# A minibinder on the loops and strand edge of a ZirU family protein

The binder covered a surface of an Enterobacteriaceae ZirU family protein made of two neighbouring stretches of chain, one a loop and the other a loop running into a strand. It was a helical minibinder of 93 residues that met this surface with its first two helices. All structures and outcomes here were computed, and none was measured at the bench.

Target sequence: MKSKNFALTASSALLLLSYPALAVLSDPTDSVKGRAPVITPSTIVSADTNSNGVFDIGDVISISAQGTFSDPDGDAEGQKTYQWQADGADITGATSETYTVTAGDLGKKITVLITPHTDPAITDPDSGIAVASNELSTASANTPVAVQIEGAINGYPQVDTALNAVVQLADGTNGNATTYQWKIETAVGSGVYQNIAGANGNTYTPVGADQKRKIQVEVH

Starting binder: MDQEALQSYLKMERTTLKNLLKKLSKIKDEAKVKELGDQFLESFEISMITFWKEPEGIEEDEEVRQDPEFQEAFEKNLKAFKKQIKEFMEARQ

Folding the sequences together gives this model.
Amino acid sequence: MKSKNFALTASSALLLLSYPALAVLSDPTDSVKGRAPVITPSTIVSADTNSNGVFDIGDVISISAQGTFSDPDGDAEGQKTYQWQADGADITGATSETYTVTAGDLGKKITVLITPHTDPAITDPDSGIAVASNELSTASANTPVAVQIEGAINGYPQVDTALNAVVQLADGTNGNATTYQWKIETAVGSGVYQNIAGANGNTYTPVGADQKRKIQVEVH
Amino acid sequence: MDQEALQSYLKMERTTLKNLLKKLSKIKDEAKVKELGDQFLESFEISMITFWKEPEGIEEDEEVRQDPEFQEAFEKNLKAFKKQIKEFMEARQ
């Protein structure tokens, strides 16, 4: 039986107009995402470097200036993560804030990639891009790092007896330098040295005119 | 200007871009590659443009950041990176 109230009266029309519209609920979206944190480039230095980052095995590289953190959503900075690289290749396990040069690094350029983070319990994404530092060049394996003079007789250099330059290289071995320059005190006991003309080999044989003066060798 | 500082900044940019592309190349999910590629470009621009267009309180770097030769080289590298991402995405389809 169809309701006679299908033909709504003015009172029925007023009751129909008083009915609230039904709420309509969408399907849920995917979870809301923010924007990744950002860091600007950082600067690295070596503790032993006096010029242009040339250094050898056992020297420690540290971050002298951290990049500036920012987050487009105002999220708080978490811990940074690090990946040290030699000639652009990841150094396996080198993820600390510092890095100690090994023999395998010799002759290579060292950088660090630094990744900014935010709290993964709060943010998605919770990490930004890894940003590279400046480069530091290590010594080549053949770089001289020390030299001693051998060939003394009875504890002193002797006229007509060859002295040898014994060169230690950055790779921890003894070897040859590229250049040698033997030097002699300018005067007896002066402590000031001058080049011995033509004395450019890995040996030098003192002559009678050298007596009472001290000898050095410079290598490169 | 200071050629050594200029080359240092350009190397930071290239090293950063090289590692971003390497990371993208290891991702197999094409939708994820596009999402991360767009995110990486945005973050890279914020990082590097801020670094070379405005003073950061690092006085020795300010003249390099404002050098027109640096700006041109930086924009060239950025354009090449955007092109490499586009080509990478197209090759996967």

Each mutant was built on the best design so far, the incumbent, and compared with it.

## The contact face of helices 1 and 2

The first mutant combined T16I, S43M and S47H, and its predicted binding was far worse. The binder's Thr16 had rested on target Val131 and hydrogen-bonded to the backbone of target Ala132. Its Ser43 had touched target Ile129, and its Ser47 had hydrogen-bonded to the backbone of target Ile39. The mutant could not be placed reliably. Lost hydroxyls and added bulk were both plausible causes, but no single swap could be blamed.

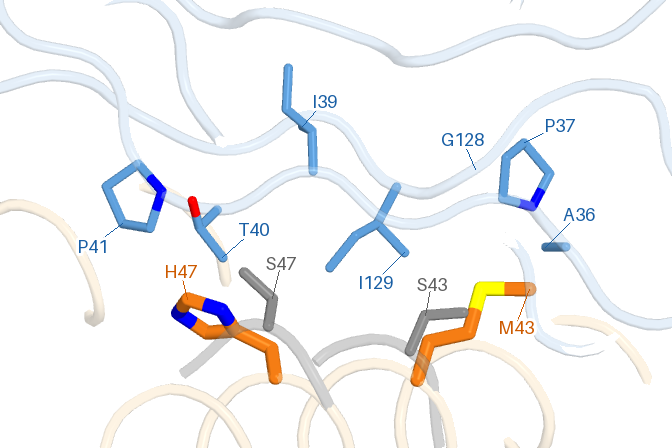
S47H and S43M near target Ile39, Pro41 and Ile129, with old side chains gray, new ones orange and target residues blue. These views use one predicted model apiece and draw its polar contacts as dashes; the text counts only contacts that most of the models share.

What F40M, F44Y and S47A did to modelled binding was weaken it sharply. Both binder phenylalanines had leaned on target Ile129, and the mutant had no dependable docked position. Trading one ring for a flexible chain and making the other more polar may have spoiled that hydrophobic patch. Ala47 also lacked the hydroxyl that had reached target Ile39.

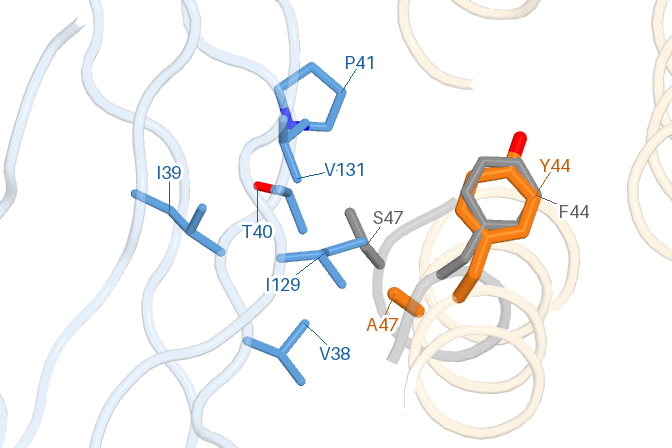
S47A and F44Y with target Ile39, Pro41, Ile129 and Val131.

## Outside the contact patch

A quick pass on A5V, D67N and Q71K predicted better binding, and this mutant became the incumbent. The binder positions lay in helix 1, a loop and helix 4, respectively. None touched the target steadily before or after, so contacts did not explain the gain.

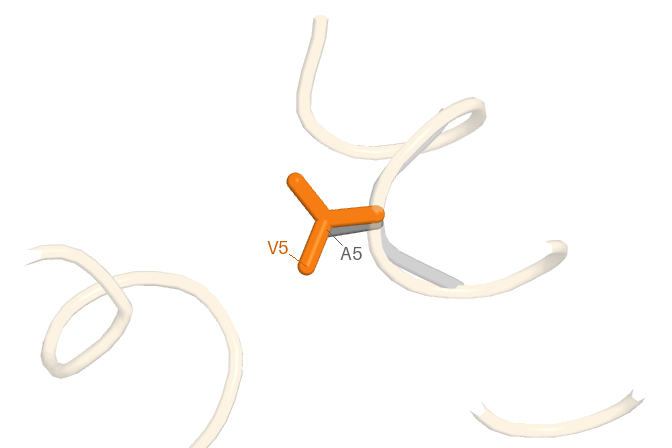
A5V, with no target residue close enough to be drawn.

The binder with E72K was expected to bind more avidly than the incumbent, and replaced it. Neither side chain at this helix 4 position held a contact with the target. Like the previous mutant, it made the binder's net charge more positive, which may have acted indirectly on the fold or the pose.

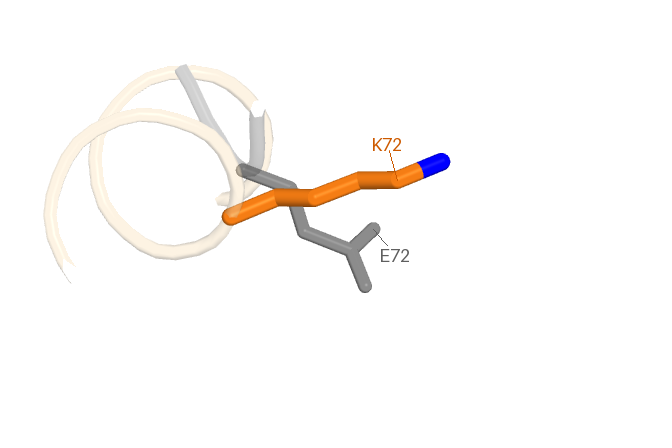
E72K, with no target residue within drawing range.

## Positions facing target Ala36 and Val131

For Q39M, E75K and K83E together, predicted binding held about level, and the incumbent stayed. The binder's Gln39, in helix 2, had lain against target Ala36, while Met39 also reached target Gly128 and Ile129. The other swaps sat in helix 4, clear of the target. The broader contact brought no net gain in this combination.

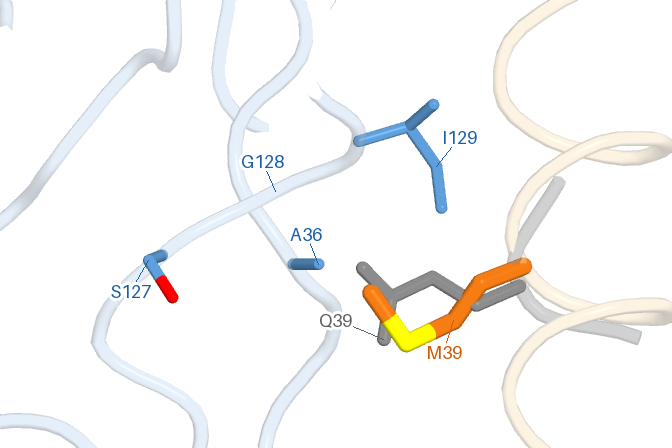
Q39M with target Ala36, Gly128 and Ile129.

What T16F did to predicted binding was weaken it severely. The binder's threonine had offered a small surface to target Val131 and a hydrogen bond to the Ala132 backbone, and with phenylalanine no convincing complex emerged. An exposed strand backbone suits a short polar partner, and the ring probably crowded the site as well as losing the bond.

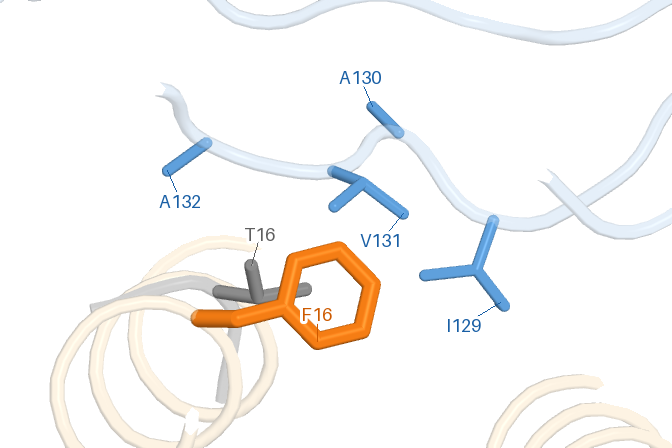
T16F with target Ile129, Ala130, Val131 and Ala132.

A first look at K11R, T16K and Q39L suggested far weaker binding in the model. The binder's Lys11 had formed a salt bridge with target Glu135, Thr16 had held the strand, and Gln39 had met target Ala36. The mutant's placement was too uncertain to show new contacts. Arginine could in principle have kept the bridge, whereas a long lysine seemed a poor substitute for threonine, though these effects were not separated.

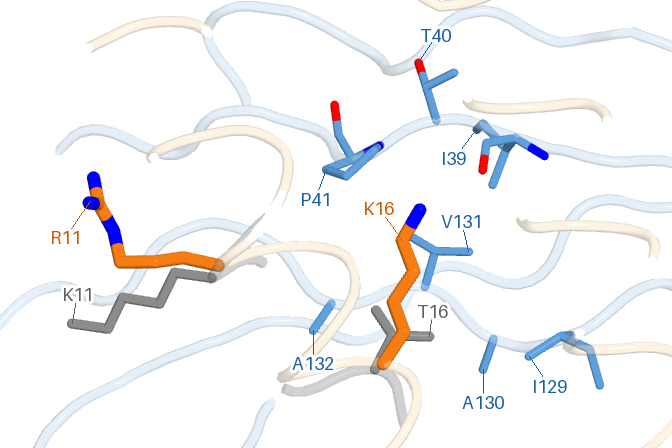
T16K and K11R with target Pro41, Val131 and Ala132.

## The periphery

The binder with E13M, I27E and D38E was expected to bind about as avidly as the incumbent, which was retained. These swaps, in helix 1, the following loop and helix 2, neither made nor broke a steady contact with the target.

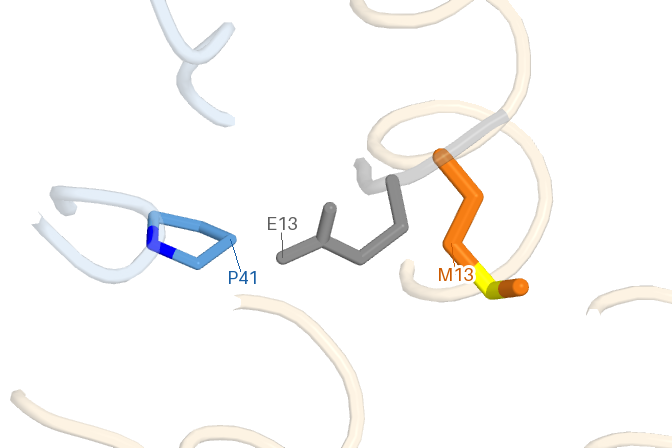
E13M with target Pro41.

For I27E alone, predicted binding worsened. Neither residue engaged the target, so the interface offered no explanation. A charge in place of a hydrophobic side chain may have loosened the binder's own packing. If so, E13M or D38E might have compensated in the previous mutant.

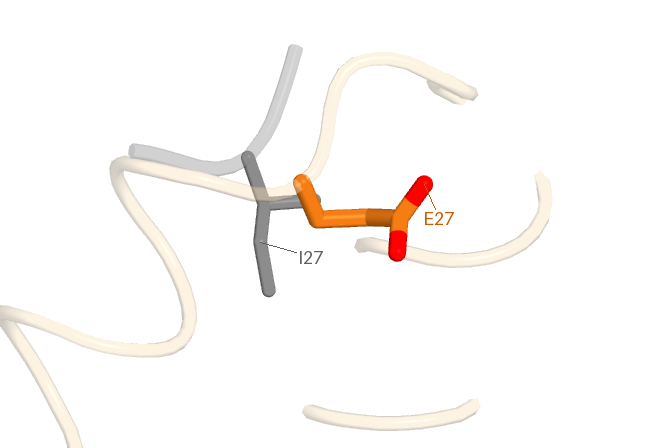
I27E, with no target residue near enough to appear.

## Helix 2 and its neighbours

What T50I did to computed binding was weaken it. In the incumbent, the binder's Thr50 sat against target Thr40, whereas Ile50 lay against target Thr68 instead. The larger, nonpolar side chain may have fitted less well among these polar loop residues.

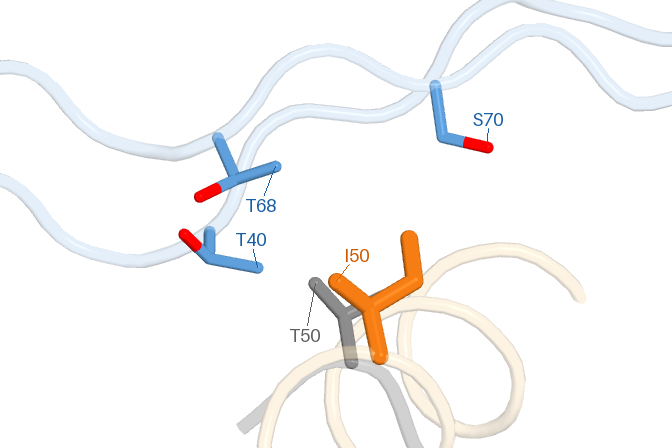
T50I with target Thr40, Thr68 and Ser70.

A quick pass on E13V, L20I and I46S predicted a large loss of binding. Binder position 13 still had no steady partner, position 20 still met target Ile129, and position 46 still met target Val38. With the partners unchanged, the cause was unclear. Serine offered Val38 less hydrophobic surface, and valine and isoleucine, being beta-branched, may have suited helix 1 less well.

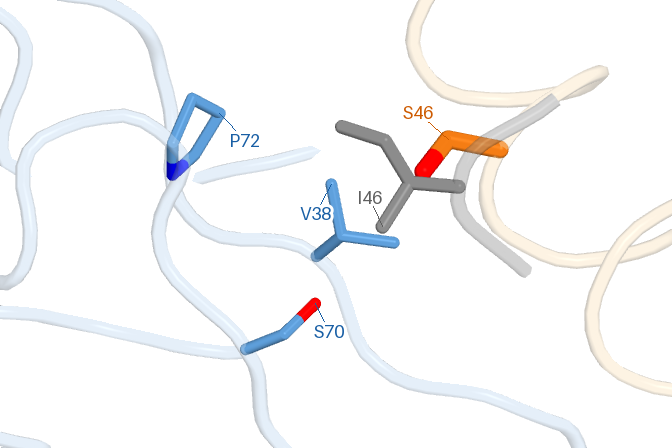
I46S with target Val38, Ser70 and Pro72.

The binder with S43A was expected to bind far less avidly than the incumbent. Its Ser43 had only grazed target Pro37, Val38 and Ile129, while Ala43 settled against Ile129. That contact did not account for the loss. The hydroxyl may have mattered in this tight spot, although no hydrogen bond to the target was seen.

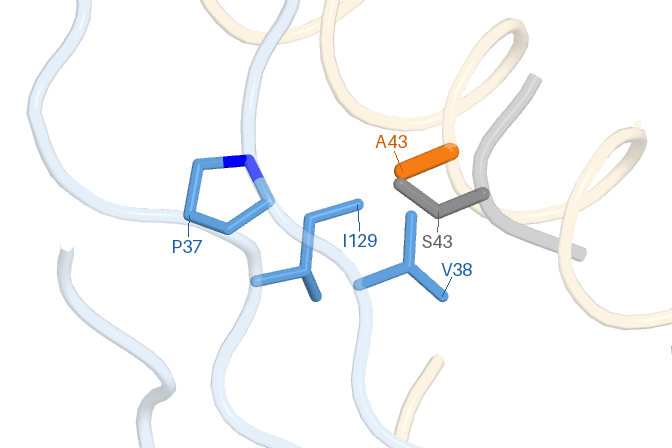
S43A with target Pro37, Val38 and Ile129.

## Helix 1 and the Ala36 edge

For Y9R, predicted binding fell steeply. Neither tyrosine nor arginine at this binder position touched the target consistently. The ring may have supported the arrangement of the binder's helices, and added positive charge was evidently no general route to a better prediction.

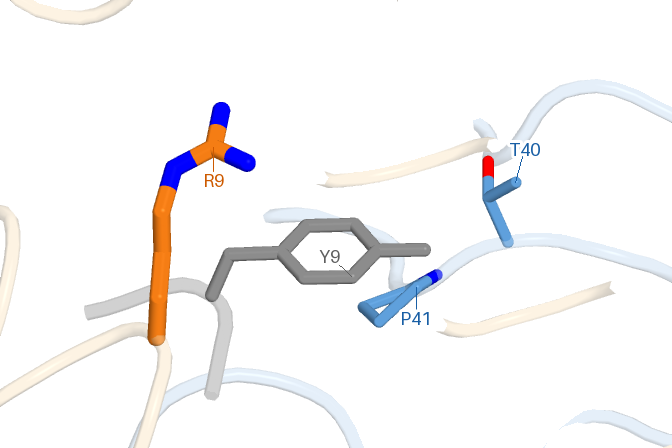
Y9R with target Thr40 and Pro41.

What Q39L alone did to modelled binding was weaken it greatly. The binder's Gln39 had contacted target Ala36, but the leucine mutant found no trustworthy pose. Since a mutant carrying methionine here had held level, shape seemed a likelier cause than polarity, as leucine branches closer to the backbone than either. This swap could also have been enough to explain the loss with K11R, T16K and Q39L.

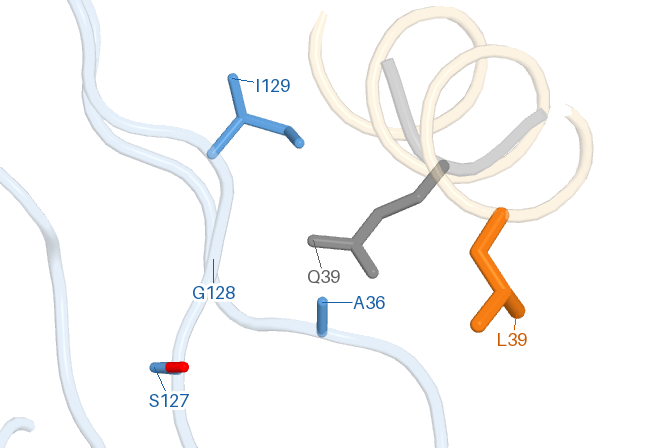
Q39L with target Ala36, Ser127, Gly128 and Ile129.

A check on M12Q predicted much weaker binding. The binder's Met12 had nestled against target Pro41, Ser133 and Asn134, spanning both stretches of the site. Gln12 kept no steady contact, and the binder moved on the target. With the two side chains similar in length, methionine's nonpolar character was probably what had anchored helix 1.

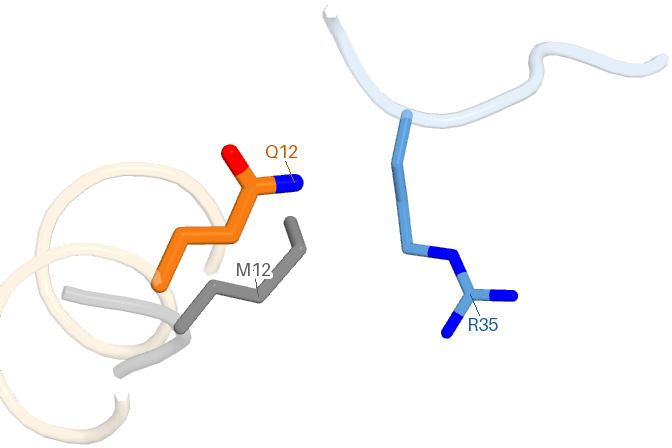
M12Q with target Arg35.

## The whole interface

The best design was the starting binder plus A5V, D67N, Q71K and E72K. Its predicted binding was far better than the start's, and its interface was modelled with confidence, although none of these swaps touched the target steadily.

Final binder: MDQEVLQSYLKMERTTLKNLLKKLSKIKDEAKVKELGDQFLESFEISMITFWKEPEGIEEDEEVRQNPEFKKAFEKNLKAFKKQIKEFMEARQ

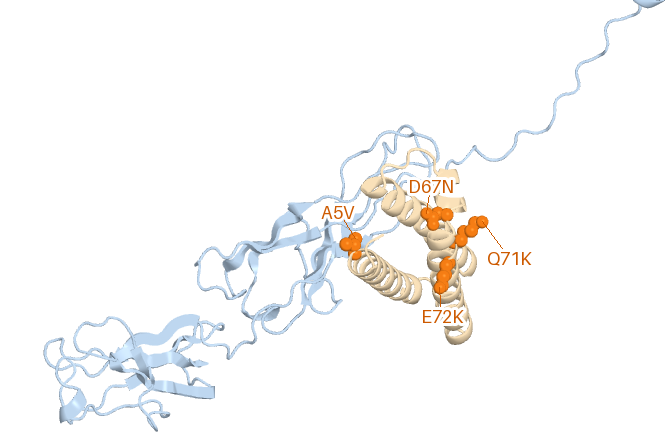
The final complex, with the target pale blue, the binder pale orange and the side chains that differ from the start as orange spheres.

On helix 1, the predictions favored a nonpolar Met12 against target Pro41, Ser133 and Asn134, and a small, hydrogen-bonding Thr16 at target Val131 and Ala132. On helix 2, they favored Ser43 over alanine, Thr50 over isoleucine beside target Thr40, and glutamine or possibly methionine at position 39 by target Ala36.

Other contacts in the final model were never tested singly. The hydrophobic ones joined binder Leu20 and Phe40 to target Ile129, and binder Ile46 to target Val38, while binder Thr15 rested on target Ala132. The polar ones joined binder Lys11 to target Glu135, binder Asn19 to target Gln85 (with packing on Leu113), and binder Glu54 to target Thr68.

The predictions argued against bulk at binder position 16, glutamine at 12 and leucine at 39, and against a lone charged swap at Tyr9 or Ile27. They favored preserving the contact face and seeking gains elsewhere on the binder.